# Antibody side chains at the surface of a DUF2188 protein

The surface this antibody Fv covers is a largely helical face, bordered by strands and loops, on a DUF2188 domain-containing protein from Thermomonosporaceae. The heavy-chain loops lie across the helices, while the third light-chain loop, CDR-L3, reaches a neighbouring turn between strands.

Target sequence: MALEITKTTMTATLNDKVIATGTRTPTGWHVTTWPTPLDRNAAITALSLAERIITHGEDDPCVIEWRRELAHG

Starting antibody: VH: EVQLVQSGAEVKKPGSSVKVSCKASGGTFLAYAMSWVRQAPGQGLEWMGGIIPIYGLANYAQKFQGRVTITADESTSTAYMELSSLRSEDTAVYYCAREGQKDPWFDSWGQGTLVTVSS VL: NFMLTQPHSVSESPGKTVTISCTRSSGSISSYNAYWYQQRPGSAPTTVIYRGNQRPSGVPDRFSGSIDSSSNSASLTISGLKTEDEADYYCQSYDIYEYFIVFGGGTKLTVL

Co-folded model of the target and the binder:
């Protein structure tokens, strides 16, 4: 599992398949799995959330923590 | 509530390396980023870098690029900072600090580790 | 790359109000926010304000934060000043596009 970050893009890959991306925009990072622009750390968290749901499910402690923190923004 | 406990004080010679540990208890270690911040005697806080433990993804302040290595061990809930090619101006208290998830602010701090570099 | 500028020191009497400024050199502080830390002598820093104006649990409401877009600055205001408020105060901010964190130079608050 890999997370690749450049100055303008972020790519979360699981088993050689892209599962989510982030793109730099004028208002922040747009992540394909999150409805609002995010700062860099929040974007990385949203990408991690997308992967962790697939690998560990909705009840995983990290998934619960990340959803709560991103929502309280 | 997370608690961050750092390794003890160290005295080092110029040119050597130091590795400081930061063990997290409470909370979910993999869910948070960890930063390292230092403070020379009588000086301000200086961010050195940080790590996202789930991927081992580390980023460093430009000043320390090439001399600092930040790692994490998920099995022991411990982050590490290693600073090489030590100089007298590296004498400082080194703090670990847990970063908030949405934005990079420090919601918990370790007690600090004094590293003294003298000949 | 940006800098955060704070006054080196401020002082005020017990019971009064003090304001510590933090000016960001580039990028809008209202977009990037500001964070404030208190450090008493010999102790690790603690957070007193996050996201411009929010207090962590346990921080007294006499600590408040604000953002002024026109001067591109943040302020920490401490009302009802107490002798235990004597400490160094640091502002902090970051870049929303790239991962790096910057601290201000710190302000020594003296309560006389």
């Amino acid at each position: 599992m890999a997370l690749e970050i450049t100055k303008t893009t972020m790519t979360a890959t699981l088993n050689d398949k892209v599962i989510a991306t982030g793109t730099r925009t004028p208002t922040g990072w747009h992540v394909t799995t999150w409805p609002t622009p995010l700062d860099r750390n929040a974007a990385i968290t949203a990408l991690s959330l997308a992967e962790r749901i697939i690998t560990h499910g909705e009840d995983d402690p990290c998934v619960i923590e990340w959803r709560r923190e991103l929502a309280h923004g | 509530e997370v608690q961050l406990v750092q390794s003890g004080a160290e005295v080092k010679k110029p040119g050597s390396s130091v590795k400081v540990s930061c063990k997290a208890s409470g909370g979910t270690f993999l869910a948070y980023a960890m930063s390292w911040v230092r403070q020379a005697p009588g000086q301000g806080l200086e961010w050195m870098g940080g790590i996202i433990p789930i991927y081992g993804l580390a980023n460093y302040a430009q000043k320390f690029q090439g001399r600092v290595t930040i790692t994490a061990d998920e099995s022991t809930s411990t982050a590490y900072m290693e600073l090489s090619s030590l100089r007298s101006e590296d004498t400082a208290v080194y703090y670990c600090a847990r970063e908030g998830q949405k934005d990079p602010w420090f919601d918990s701090w370790g007690q600090g580790t004094l590293v003294t570099v003298s000949s | 790359n940006f800098m955060l500028t704070q006054p080196h020191s401020v002082s005020e009497s017990p019971g009064k109000t003090v304001t510590i400024s933090c000016t960001r050199s580039s990028g809008s502080i209202s977009s990037y926010n500001a964070y404030w830390y208190q450090q008493r002598p010999g102790s690790a820093p603690t957070t007193v304000i996050y996201r411009g104006n929010q207090r962590p649990s346990g921080v007294p409401d006499r600590f408040s934060g604000s953002i002024d877009s026109s001067s591109n600055s943040a302020s920490l205001t401490i009302s009802g000043l107490k002798t235990e408020d004597e400490a160094d105060y640091y502002c902090q901010s970051y870049d929303i596009y790239e991962y790096f964190i910057v601290f201000g130079g710190g302000t020594k608050l003296t309560v006389l």

Numbering runs sequentially along each chain rather than following an antibody scheme. Every structure and effect described here is a computed prediction, not a measurement.

## 1. Heavy-chain Q101A

Following heavy-chain Q101A, the binder is predicted to bind more strongly than the starting design. This CDR-H3 position keeps its backbone hydrogen bond to target Thr45, gives up contact with Trp66, and settles against Glu69 with a new backbone hydrogen bond. A shorter side chain may let the loop sit more snugly. This mutant becomes the running best.

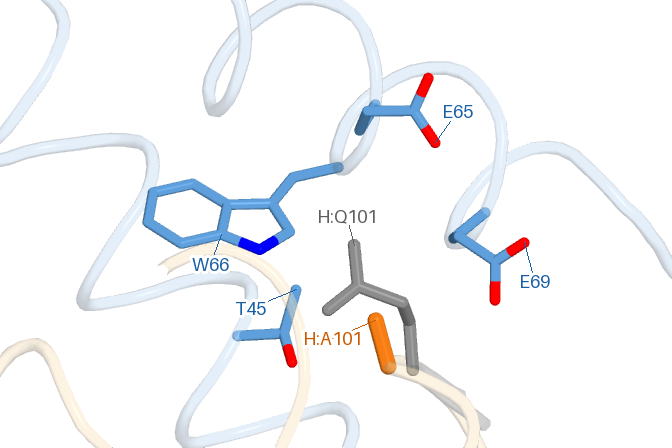
Heavy-chain Q101A, with the old side chain gray, the new one orange, and target Thr45, Glu65, Trp66 and Glu69 blue. Dashes in these pictures mark polar contacts in a single prediction; only those that persist from model to model count as bonds in the text.

## 2. Light-chain Y97Q

Adding light-chain Y97Q is expected to make binding weaker. The CDR-L3 tyrosine rests against target Arg24 and Gly28 and forms hydrogen bonds along the turn from Thr25 to Trp29. Glutamine bonds to Arg24 and Thr25 but loses the rest, suggesting that a flexible amide cannot cover the turn as a ring does.

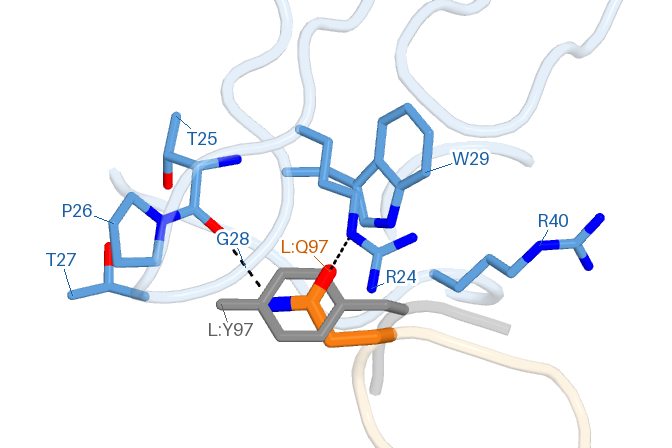
Light-chain Y97Q beside target Arg24 through Trp29 and Arg40.

## 3. Heavy-chain A31F

The binder with heavy-chain A31F is predicted to bind less avidly than the running best. Alanine in CDR-H1 touches target Cys62 and Trp66, with a backbone hydrogen bond to the latter. Phenylalanine merely leans on Trp66, and heavy-chain Thr28 loses target Pro61 and Cys62. The ring may be bulky enough to displace the loop.

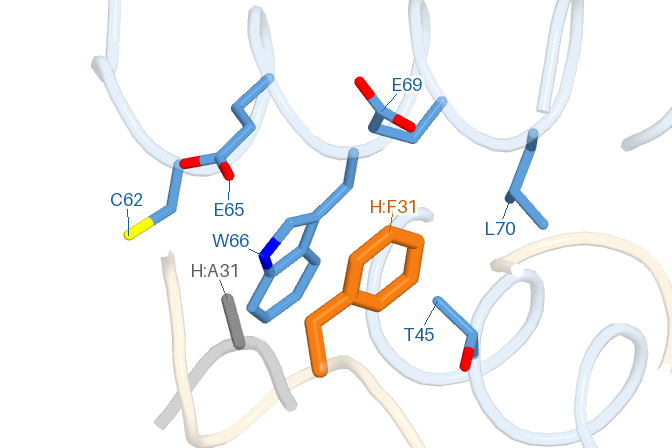
Heavy-chain A31F among target residues including Cys62, Glu65 and Trp66.

## 4. Light-chain Y97V

Following light-chain Y97V, the binder is expected to bind more weakly. Valine loses tyrosine's hold on the target turn and only grazes Lys7 and Arg40, while heavy-chain Glu99 loses its hydrogen bond to target Asn41. A short hydrophobic side chain seems unable to stand in for the ring.

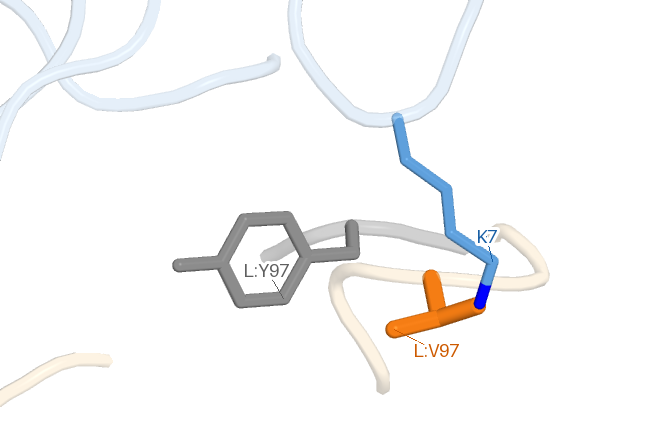
Light-chain Y97V near target Lys7, with the old binder laid onto the new pose.

## 5. Heavy-chain A101G

Adding heavy-chain A101G is predicted to make binding much weaker. Alanine's backbone bonds to target Thr45 and Glu69, but the glycine mutant cannot be placed reliably on the target, so its contacts are unknown. Losing the methyl group may remove useful packing and leave CDR-H3 too flexible.

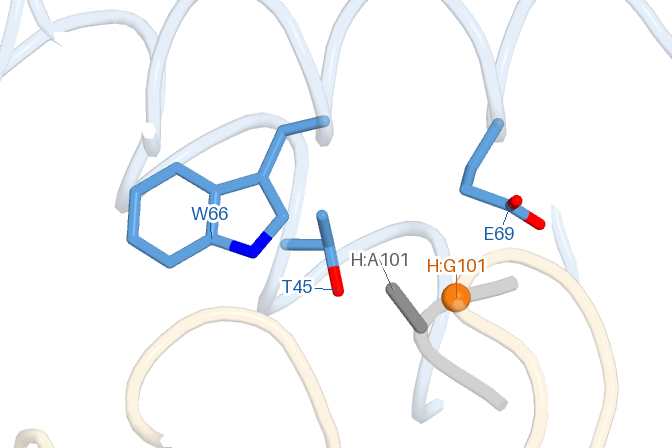
Heavy-chain A101G with target Thr45, Trp66 and Glu69.

## 6. Light-chain Y97F

The binder with light-chain Y97F is expected to bind about as avidly as the running best. Phenylalanine loses tyrosine's hydrogen bonds to the backbone of the target turn, yet lies against Arg24, Pro26, Thr27 and Gly28 and keeps its own backbone bond to Trp29. The ring thus appears to matter more than the hydroxyl. Tyrosine stays.

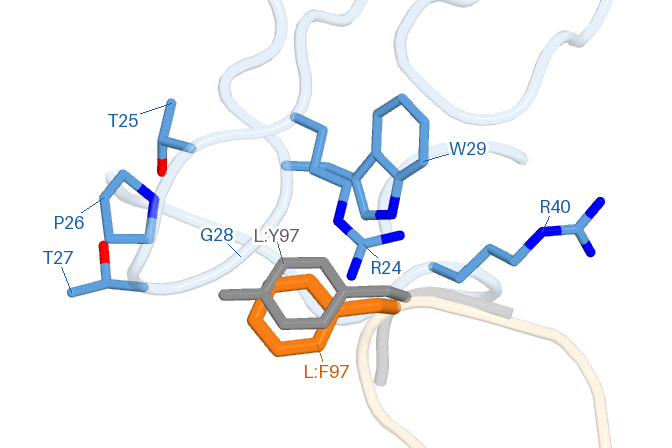
Light-chain Y97F alongside target Arg24 through Trp29 and Arg40.

## 7. Light-chain Y94F

Following light-chain Y94F, the binder is predicted to bind more weakly. This CDR-L3 ring still touches target Asp39 but can no longer hydrogen-bond to it. The same replacement is tolerated at light-chain position 97, so a hydroxyl's value probably depends on its partner, here a charged carboxylate.

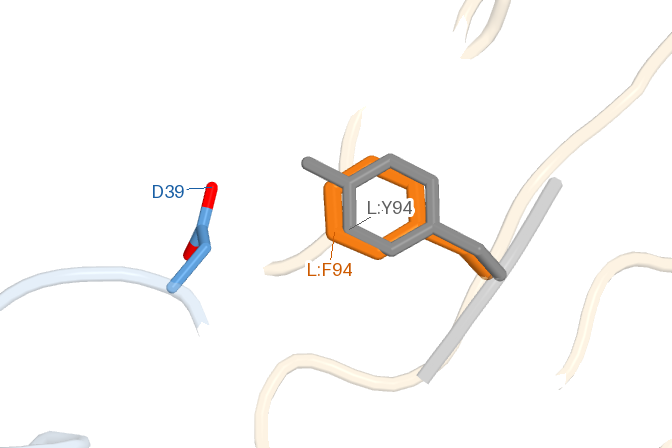
Light-chain Y94F next to target Asp39.

## 8. Heavy-chain A31I

Adding heavy-chain A31I is expected to make binding tighter. Isoleucine gives up alanine's contact with target Cys62 and its backbone bond to Trp66, but spans Thr45, Trp66 and Glu69. Heavy-chain Thr28 also takes over from heavy-chain Tyr32 in bonding to target Glu65. A branched aliphatic group may fill space that alanine leaves open and phenylalanine fits poorly. The replacement joins Q101A in the running best.

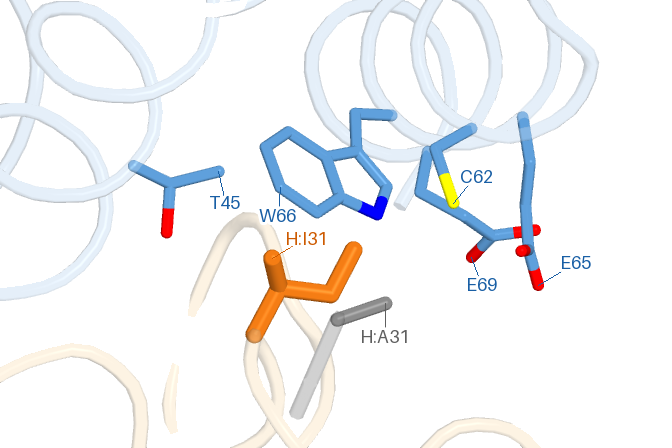
Heavy-chain A31I among target Thr45, Cys62, Glu65, Trp66 and Glu69.

## 9. Heavy-chain D103H

The binder with heavy-chain D103H is predicted to bind about as avidly as the running best. The CDR-H3 aspartate hardly reaches target Asp39, whereas histidine hydrogen-bonds to it. An added bond need not bring a net gain, perhaps because polar groups must give up water to form it. Aspartate is retained.

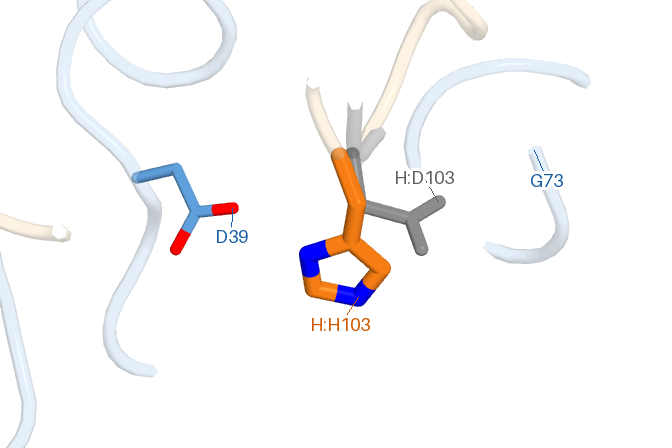
Heavy-chain D103H with target Asp39 and Gly73.

## 10. Heavy-chain I31R

Following heavy-chain I31R, the binder is expected to bind far more weakly. Arginine stays against target Trp66 and forms a salt bridge with Glu69, but loses isoleucine's close fit to Thr45 and Glu69. The charge pair apparently cannot make up for compact nonpolar contact.

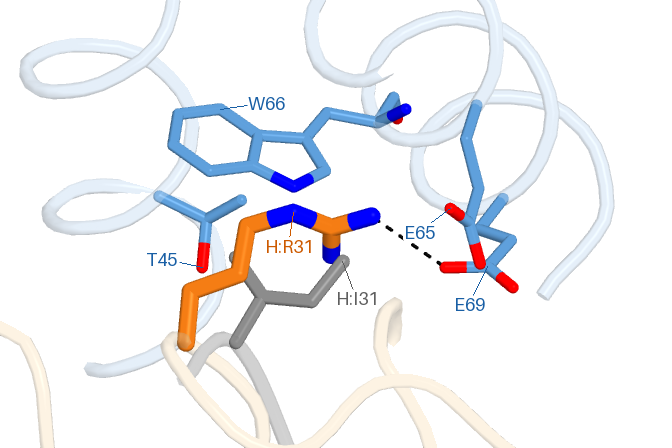
Heavy-chain I31R beside target Thr45, Glu65, Trp66 and Glu69.

## 11. Heavy-chain I54A

Adding heavy-chain I54A is predicted to make binding much weaker. Isoleucine in CDR-H2 sits against target Ser48 and Trp66, while alanine makes no lasting contact. Shortening the side chain probably leaves a gap over the helices.

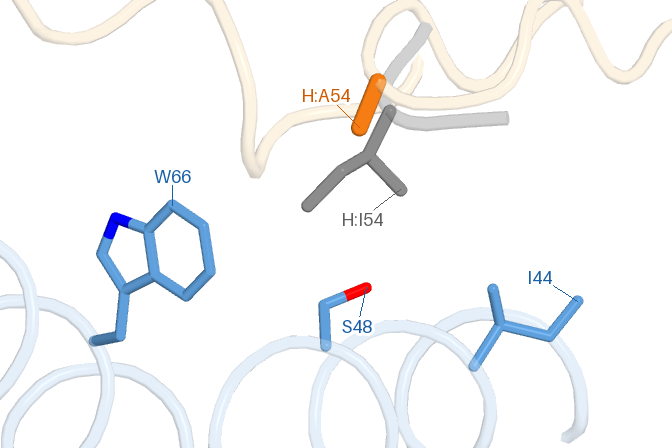
Heavy-chain I54A near target Ile44, Ser48 and Trp66.

## 12. Heavy-chain T28D

The binder with heavy-chain T28D is expected to bind about as avidly as the running best. Threonine in CDR-H1 touches and hydrogen-bonds to target Glu65. Aspartate puts a negative charge near that glutamate but gains a hydrogen bond to target Trp66, and these effects may cancel. Threonine stays.

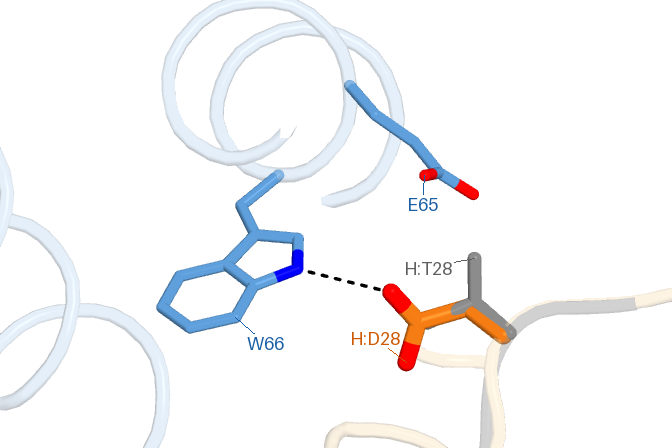
Heavy-chain T28D with target Glu65 and Trp66.

## 13. Light-chain Y97V with heavy-chain Ile31 present

Following light-chain Y97V, now in the binder carrying heavy-chain A31I, predicted binding is far weaker. Of tyrosine's contacts along the target turn, valine keeps only Arg24, and neighbouring light-chain Ile96 loses its backbone bond to target Arg40. The penalty exceeds that in mutant 4, suggesting that a replacement's cost depends on the rest of the binder.

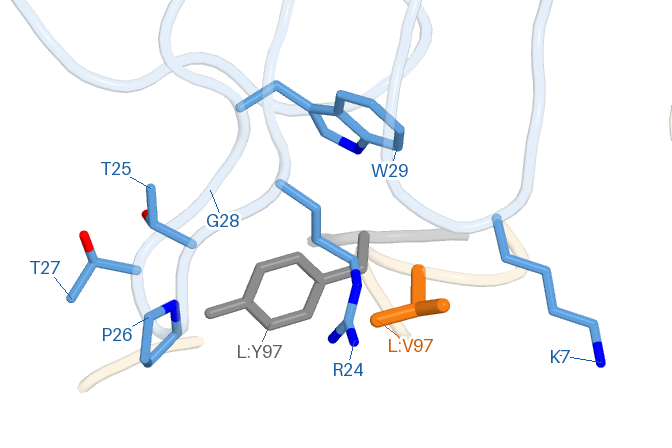
Light-chain Y97V with target Lys7 and Arg24 through Trp29.

## 14. Heavy-chain I31N

Adding heavy-chain I31N is expected to make binding much weaker. Asparagine touches target Trp66 but loses Thr45 and Glu69, and heavy-chain Ile54 comes away from target Ser48 and Trp66. Since asparagine is not far from isoleucine in size, shape and nonpolar character probably matter here too.

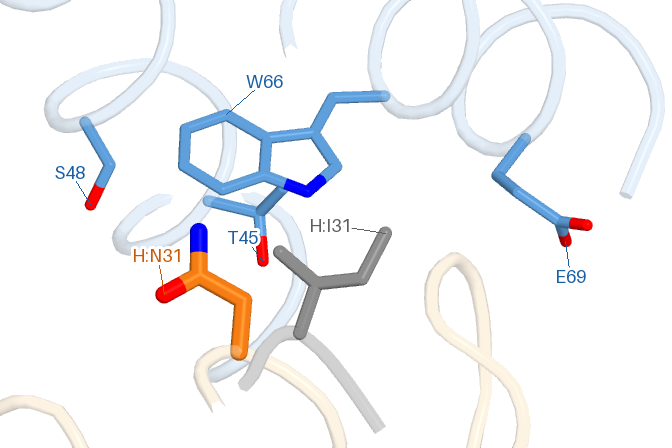
Heavy-chain I31N among target Thr45, Ser48, Trp66 and Glu69.

## 15. Heavy-chain I52Y

The binder with heavy-chain I52Y is predicted to bind far less avidly than the running best. This CDR-H2 position trades contact with target Asn41 for Ile44. Heavy-chain Ile31 shifts from target Thr45 and Glu69 toward Cys62 and Glu65, and heavy-chain Ile54 loses target Ser48. The larger ring may force the heavy-chain loops to sit differently.

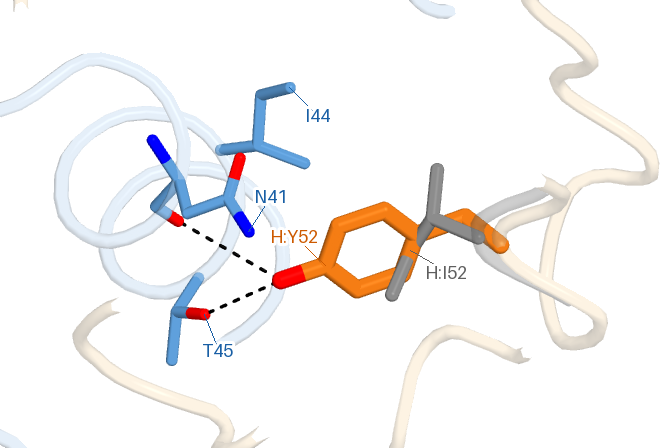
Heavy-chain I52Y near target Asn41, Ile44 and Thr45, with the old binder laid onto the new pose.

## 16. Heavy-chain Y55A

Following heavy-chain Y55A, the binder is predicted to bind far more strongly. The CDR-H2 tyrosine lies against target Met1, Leu3 and Ile44, whereas alanine only brushes Leu3, Ile44 and Ser48. Heavy-chain Leu30 and Ile31 gain contact with target Cys62, though other contacts disappear, including that of heavy-chain Ile54 with target Trp66. Removing the ring may let neighbouring loops settle, but the contacts alone do not explain so large a gain. The replacement enters the running best.

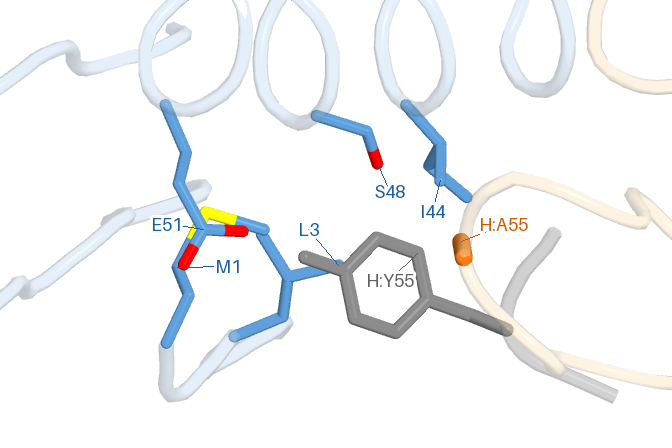
Heavy-chain Y55A beside target Met1, Leu3, Ile44, Ser48 and Glu51.

## 17. Light-chain Y99K

Adding light-chain Y99K is expected to make binding weaker. Like the CDR-L3 tyrosine, lysine touches target Asp39, Arg40 and Asn41, and it adds a salt bridge to Asp39. However, light-chain Tyr94 loses its hydrogen bond to that aspartate, so lysine may be competing for a partner already in use. Tyrosine stays.

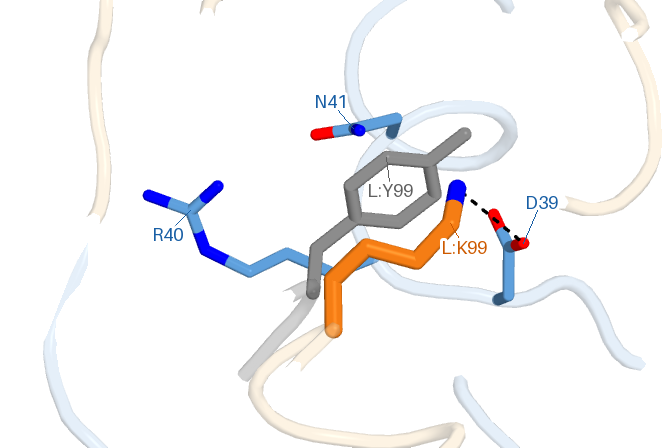
Light-chain Y99K with target Asp39, Arg40 and Asn41.

## What this target wants from a binder

The best design in the series carries heavy-chain A31I, Y55A and Q101A, with the light chain unchanged. It is predicted to bind far more strongly than the start, and its interface is modelled with confidence.

Final antibody: VH: EVQLVQSGAEVKKPGSSVKVSCKASGGTFLIYAMSWVRQAPGQGLEWMGGIIPIAGLANYAQKFQGRVTITADESTSTAYMELSSLRSEDTAVYYCAREGAKDPWFDSWGQGTLVTVSS VL: NFMLTQPHSVSESPGKTVTISCTRSSGSISSYNAYWYQQRPGSAPTTVIYRGNQRPSGVPDRFSGSIDSSSNSASLTISGLKTEDEADYYCQSYDIYEYFIVFGGGTKLTVL

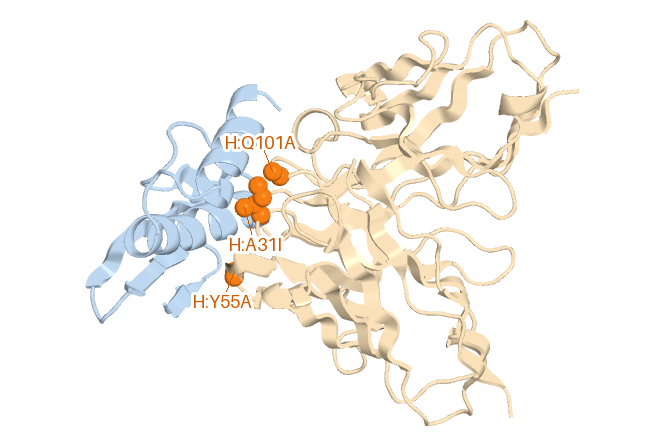
The whole final complex, with the target pale blue, the binder pale orange, and side chains that differ from the start as orange spheres.

Over the target's helices, the predictions favor medium-sized, branched nonpolar side chains. Heavy-chain Ile31 ends up against target Cys62, Glu65 and Trp66, heavy-chain Ile52 against Asn41 and Ile44, and heavy-chain Ile54 against Thr45, Ser48 and Leu49. Alanine is preferred to tyrosine at heavy-chain position 55 and to glutamine at 101. Heavy-chain positions 28 and 103 tolerate the replacements tried.

In CDR-L3, the predictions favor aromatic rings: tyrosine or phenylalanine at light-chain position 97 to cover the target turn from Arg24 to Trp29, light-chain Tyr94 with its hydroxyl for target Asp39, and light-chain Tyr99 across target Asp39 to Asn41.

On the heavy chain, they argue against phenylalanine, arginine or asparagine at 31, tyrosine at 52, alanine at 54 and glycine at 101. On the light chain, they argue against removing the hydroxyl at 94 or the ring at 97 or 99. Wherever a mutant trades a well-fitted side chain for a salt bridge, the predictions favor keeping the fit.